# Reading the interface of a cupin minibinder

The target, a cupin from Halogeometricum borinquense, is shown in whole or in part: MSDTEPVVKRAGDIEYESVGAAEGMSKGVLLNADDGAPNFAIRRFVLEPGATVPKHTNDVEHEQYVLSGKYTVGIDDEEYEVAAGDSLFIPGGVIHWYRNDSDVEGTFLCAVPNGDDTIQVLDEE

The starting binder, 80 residues long: HIDFERLAAARSEPEIRRAFRRLLAYVFQNFPRMGRAERRRIVRVLERMLEHATSPENRRFILLLIEAVRRGRINVRDFL

The two are predicted to dock like this:
Amino acid sequence: MSDTEPVVKRAGDIEYESVGAAEGMSKGVLLNADDGAPNFAIRRFVLEPGATVPKHTNDVEHEQYVLSGKYTVGIDDEEYEVAAGDSLFIPGGVIHWYRNDSDVEGTFLCAVPNGDDTIQVLDEE
Amino acid sequence: HIDFERLAAARSEPEIRRAFRRLLAYVFQNFPRMGRAERRRIVRVLERMLEHATSPENRRFILLLIEAVRRGRINVRDFL
Repeated sequence: MSDTEPVVKRAGDIEYESVGAAEGMSKGVLLNADDGAPNFAIRRFVLEPGATVPKHTNDVEHEQYVLSGKYTVGIDDEEYEVAAGDSLFIPGGVIHWYRNDSDVEGTFLCAVPNGDDTIQVLDEE
Repeated sequence: HIDFERLAAARSEPEIRRAFRRLLAYVFQNFPRMGRAERRRIVRVLERMLEHATSPENRRFILLLIEAVRRGRINVRDFL
């Protein structure tokens, strides 16, 4: 049980990368299994002004906390304007999307369980 | 509606990024019901994008999606 070491990562050491699915969105992986965290990952996302993220689902749930800015989140057939301090829960399998119509950057934390987050073909022989 | 031939015609890095994102959005929404023929067609479109992609980031995402489509399963975290 003593093989896992505590870790503190400094904000300036997090590498942010553009995501493949959206223009104007970037992701920083704050903590995950590579750091020894066994149960879930914490990621920080940046939505630049004008960013749109297409409709998608995830196999796993997402818990989010808005750090800064204001933007729109679509969840199923409803739209929500979210702002700094708001919390979101998106169940696995639920269609969602994002749009930052404001002139300021939006940022949020996203916690996700470890394990598969996949879309699979349904009936393949 | 998606026009695979138009997507495969992308040549500059910005065109390839836009075409890739359009294709990925289509795949996210349609993959569970996508048959083998359509999956092979999508791989061919991605391979044509890869022939012209020079950005390491664009090449990485294209290669990830090719592998995912061939295997019949996509890890969403590779792209979000």

The site includes the target's loop at V19–E23, a patch at P54–H56, and the stretch from D117 to L122. All structures and outcomes here come from computational prediction, not from experiment. Substitutions are always in the binder, and each design is compared with the baseline, the best design so far.

## Design 1

Binder F28 packs against target A21, H56 and I119, R36 forms a salt bridge with target E124, and I74 pairs its backbone with target I119. What do F28L, R36A and I74L do?

Predicted binding is essentially unchanged, and the baseline stays. L28 retains only H56, A36 loses the salt bridge, and L74 keeps the pairing. The lost contacts appear dispensable.

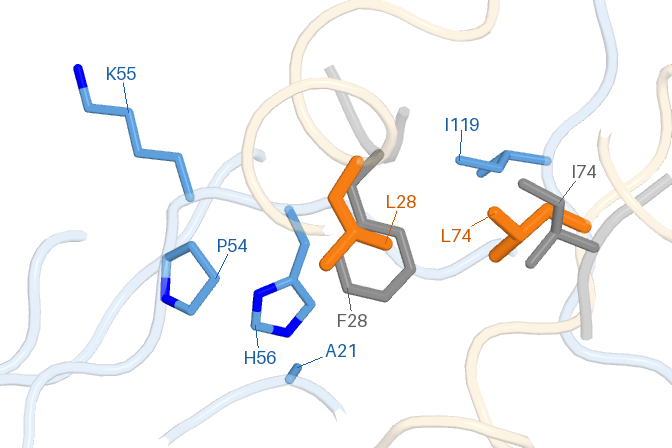
F28L and I74L near target A21, H56 and I119, with old side chains gray, new ones orange and target residues blue. Each close-up shows one of several predicted models, with close polar atoms joined by dashes; the text goes by what most predictions agree on, which may be fewer bonds.

## Design 2

Binder L24 touches target A21, F31 covers target I119–V121, and R73 lies on target T118 and Q120 while salt-bridging D116. How do L24F, F31I and R73V fare?

The design is less likely to bind, by the model, and is dropped. No reliable complex emerges. Losing the aromatic ring at 31 or the charge at 73 could matter, as could crowding at 24.

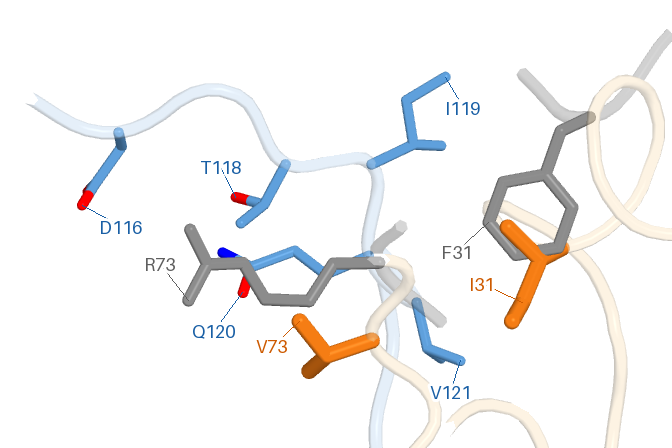
R73V and F31I beside target D116 and T118–V121.

## Design 3

Binder L24 meets target A21, I74 pairs with target I119, and V76 pairs with target D117 and packs on D117 and I119. What follows from L24M, I74L and V76I?

Together they are expected to enhance affinity, and this becomes the baseline. Each keeps its partners, while binder F28 gains target P54 and binder R21 loses target A21. Subtly better hydrophobic fit is plausible, though no substitution can be singled out.

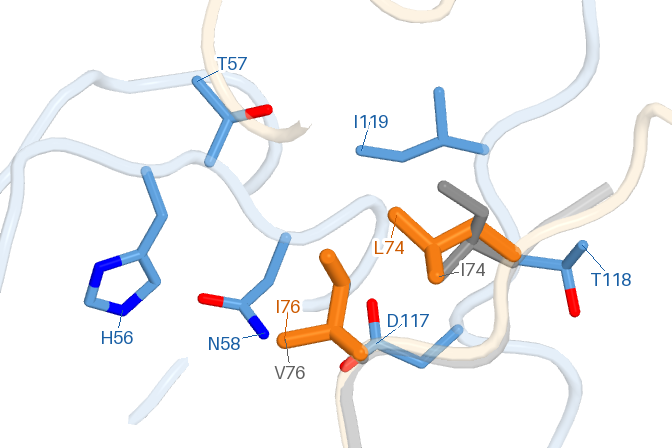
V76I and I74L with target H56–N58 and D117–I119.

## Design 4

Binder F28 rests on target A21, P54 and H56, F61 on target V19 and G20, and L80 on target A21, V53 and H56. What about F28Y, F61Y and L80I?

They are predicted to impair binding severely and are discarded. The model cannot place the binder confidently. Added hydroxyls may suit these packed surfaces poorly, or isoleucine's branching may not fit.

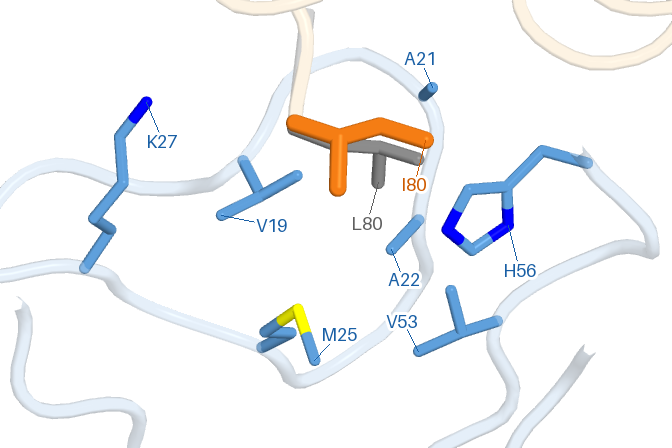
L80I among target V19, A21, K27, V53 and H56.

## Design 5

Binder Q29 hydrogen-bonds to the backbone of target K55, and R36 now packs on target E125. Do Q29L and R36A change anything?

Expected affinity holds level, so neither is adopted. L29 packs against K55, perhaps compensating for the lost bond, and A36 has no lasting contact.

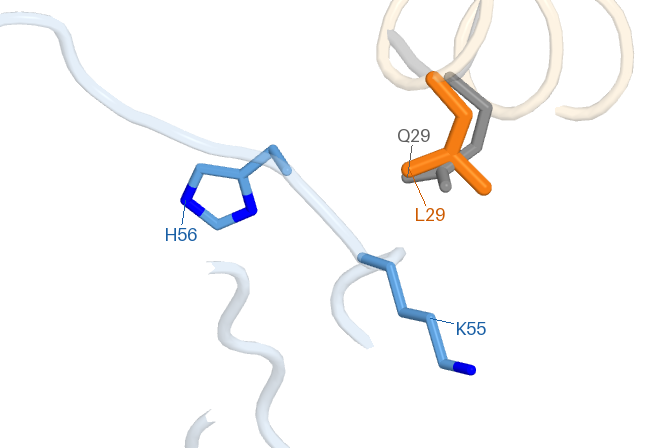
Q29L next to target K55 and H56.

## Design 6

Binder F20 lies against target G20, and L74 pairs with target I119. What happens with F20V and L74V?

The model makes binding far less likely, and the baseline stands. V74 keeps its pairing, but V20 loses the target, and binder F28 and F61 lose target P54 and V19, respectively. Glycine has no side chain, so reaching it may take a large partner.

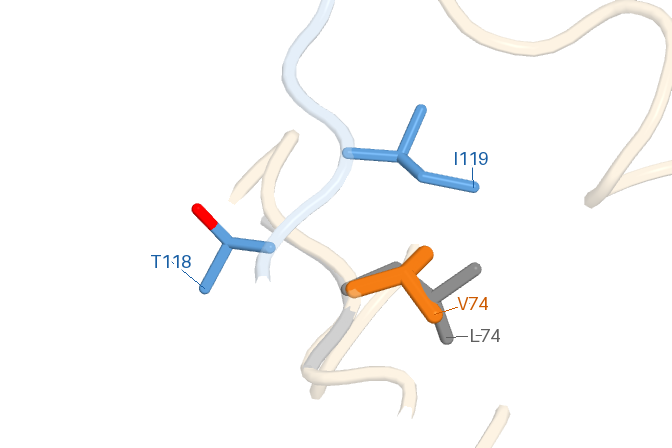
L74V alongside target T118 and I119.

## Design 7

Binder F31 covers target I119–V121, F61 packs on target V19 and G20, and L74 pairs with target I119. Where do F31L, F61Y and L74I lead?

A large drop in affinity is expected, so they are set aside. L31 loses Q120, Y61 trades V19 for a hydrogen bond to target S18's backbone, and binder F79 loses its backbone bond to G20. The starting design also has I74, which points suspicion toward the aromatic positions.

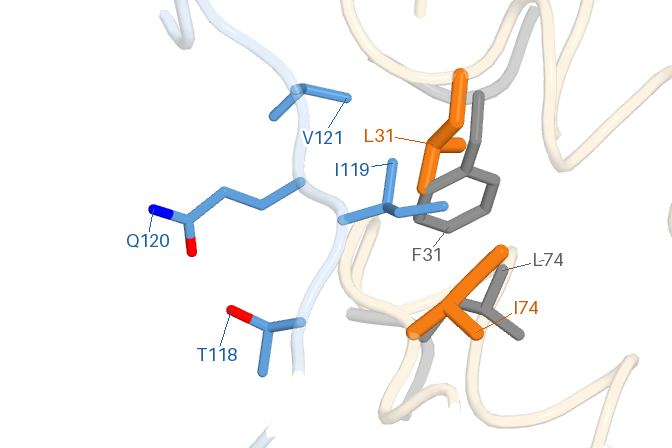
F31L and L74I facing target T118–V121.

## Design 8

Binder Q29 bonds to target K55's backbone, and M34 only grazes target V121. What is the effect of Q29L with M34A?

The pair is predicted to improve binding and enters the baseline. L29 packs on K55, and A34 still grazes V121. Since Q29L brings no gain in design 5, M34A or the combination may be responsible, but the contacts do not show how.

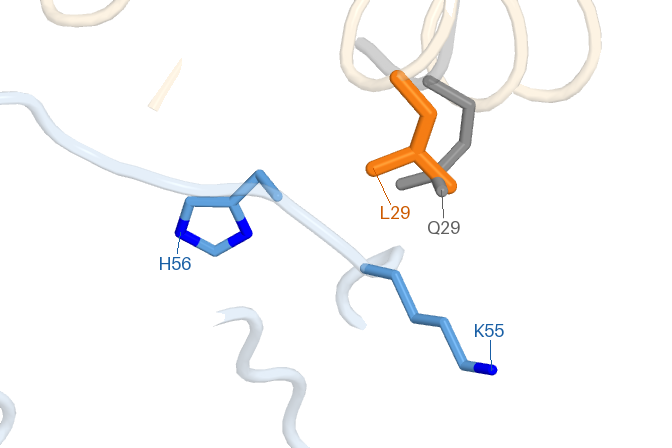
Q29L by target K55 and H56.

## Design 9

Binder E13 and V27 have no persistent target contacts, while F28 touches target A21, P54 and H56. How do E13D, V27L and F28L compare with the baseline?

This design is more likely to bind, by the model, and takes over as baseline. D13 and L27 stay off the target, and L28 touches only H56. The contacts leave the gain unexplained; packing within the binder is one possibility.

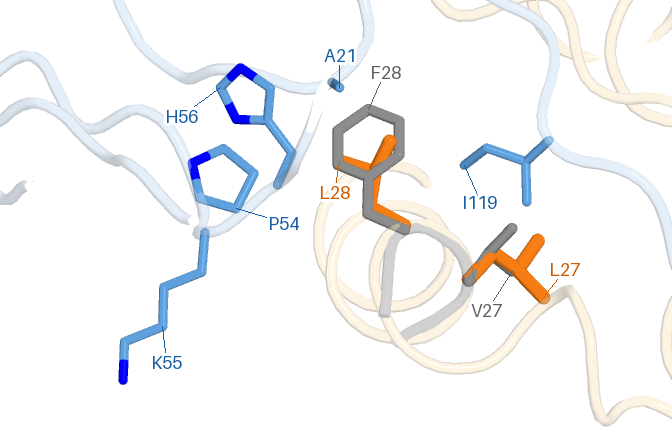
F28L and V27L near target A21, P54–H56 and I119.

## Design 10

Binder F31 packs on target I119 and V121, P32 on target I119 and L122, and L80 on target V19, A21 and H56. What comes of F31G, P32T and L80M?

Predicted binding suffers greatly, and none is kept. G31 bonds to L122's backbone, T32 shifts to target Q120, and M80 exchanges V19 for target V53. Removing both a hydrophobic ring and a rigid proline probably loosens the loop's hold on I119.

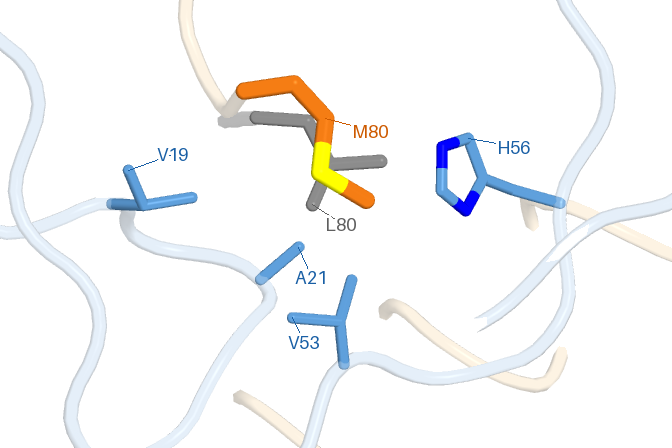
M80, from L80M, with target V19, A21, V53 and H56.

## Design 11

Binder R21 packs along target A21–E23, F79 bonds to the backbone of target G20 and A21, and L80 touches target V19, A21 and H56. What do R21D, F79M and L80S bring?

They are expected to reduce affinity sharply and are rejected. No dependable binding mode is found. Aspartate could repel target E23, and serine gives up leucine's hydrophobic bulk.

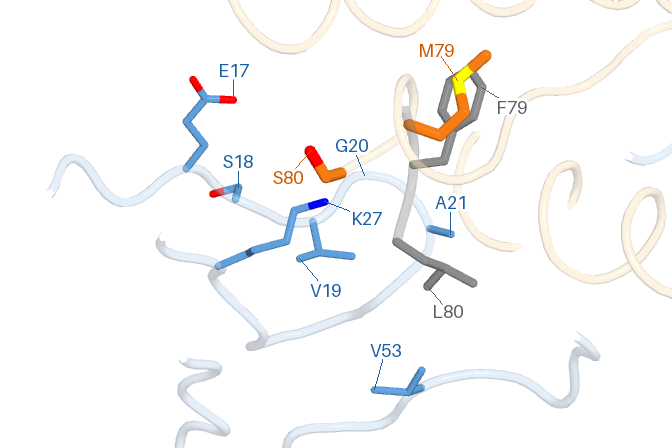
L80S and F79M, overlaid on the baseline's pose, near target E17–A21, K27 and V53.

## Design 12

Binder L28 touches target H56, F31 touches target I119 and V121, and N75 brushes target D117 and T118. What is the outcome of L28W, F31I and N75S?

Binding becomes much less likely in the model, leaving the baseline in place. The complex is too uncertain to read. Tryptophan may be too bulky, and F31I also appears in design 2.

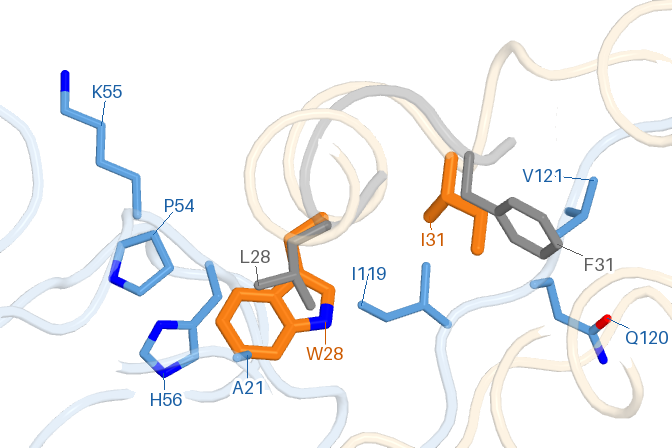
L28W and F31I with target A21, P54–H56 and I119–V121.

## Design 13

Binder F31 sits on target I119 and V121, and L74 pairs with target I119. How does the model treat F31H and L74I?

It predicts heavily impaired binding, so both are dropped. I74 keeps its pairing, H31 hydrogen-bonds to target T57, and binder P32 loses target I119 and L122. The polar ring seems to draw the loop away from its hydrophobic seat.

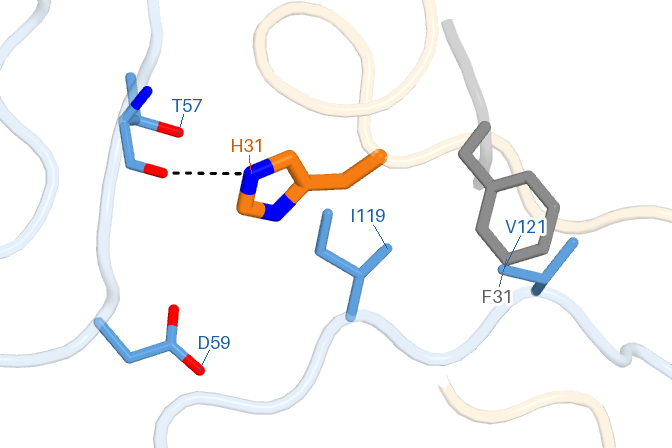
F31H near target T57, D59, I119 and V121.

## Design 14

Binder L28 touches target H56, R36 skims target D123, and R71 makes no regular target contact. What results from L28F, R36A and R71E?

Expected affinity hardly moves, and the baseline is retained. F28 regains target A21 and P54, while A36 and E71 contribute little or no contact. As in design 1, leucine and phenylalanine look interchangeable at 28.

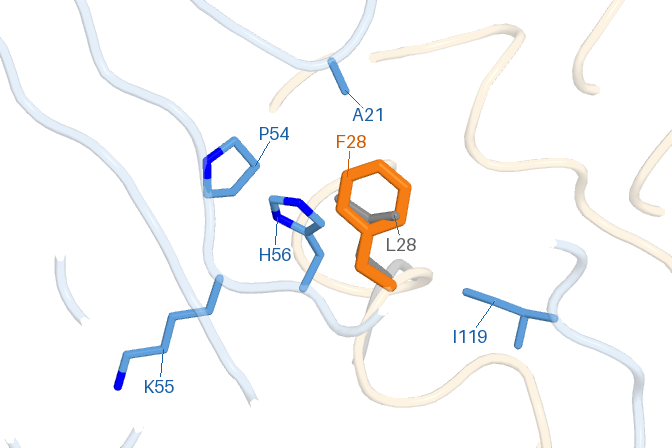
L28F beside target A21, P54–H56 and I119.

## Design 15

Binder R36 lies loosely by target D123, and L74 pairs with target I119. What should we expect of R36D and L74H?

The pair is predicted to impair binding drastically and is not kept. No trustworthy pose results. Aspartate may be repelled by the target's acidic tail, or histidine may disturb the strand's nonpolar surroundings.

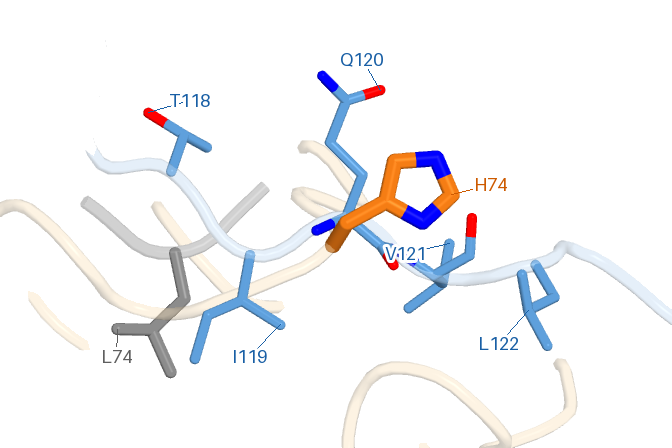
L74H, superimposed on the baseline's pose, along target T118–L122.

## Design 16

Binder F20 packs on target G20, and N75 lightly touches target D117 and T118. What do F20Q and N75L do?

Affinity is expected to fall steeply, and both are discarded. L75 packs on T118, but Q20 loses G20. This echoes design 6 and suggests that the ring at 20 matters, though neither design isolates it.

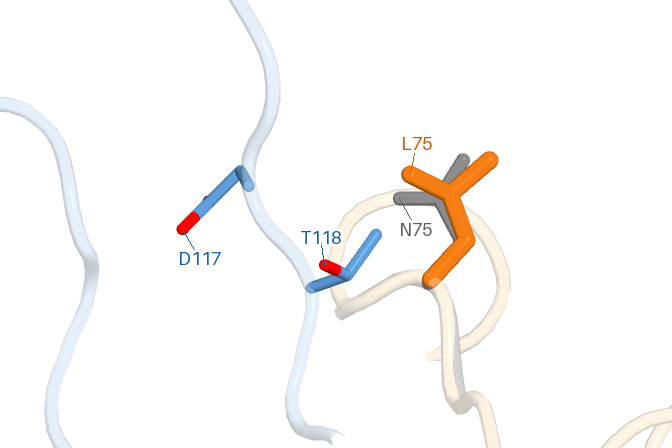
N75L next to target D117 and T118.

## What this target wants

Design 9 is the best overall, predicted to bind far better than the start through a confidently modelled interface. It carries E13D, L24M, V27L, F28L, Q29L, M34A, I74L and V76I.

Its sequence: HIDFERLAAARSDPEIRRAFRRLMAYLLLNFPRAGRAERRRIVRVLERMLEHATSPENRRFILLLIEAVRRGRLNIRDFL

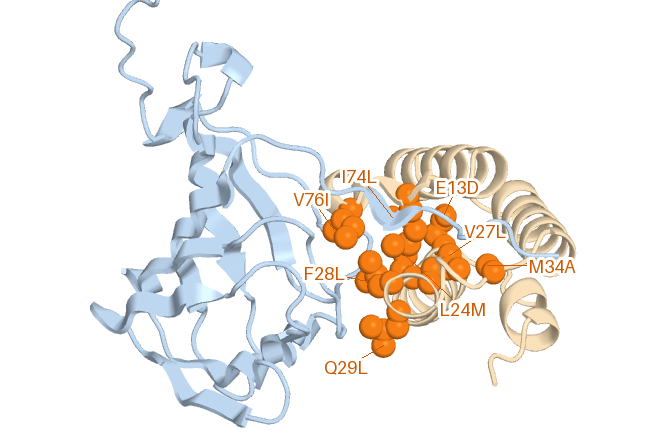
The final complex, with the target pale blue, the binder pale orange and side chains that differ from the start as orange spheres.

The predictions favor backbone pairing of binder positions 72, 74 and 76 with target V121, I119 and D117, with leucine at 74 and isoleucine at 76. Binder F31 and P32 add hydrophobic cover over target I119, V121 and L122. At the target's V19–E23 loop, they favor keeping binder F20, R21, F61, F79 and L80, with methionine at 24. Position 28 accepts leucine or phenylalanine against target H56, and R36 can give way to alanine.

Designs score poorly in the model when they replace F20, F31 or L80, put tyrosine at 61, enlarge 28 beyond phenylalanine, or bring aspartate near the target's acidic residues. Because substitutions come in groups, each of these individual preferences remains an inference.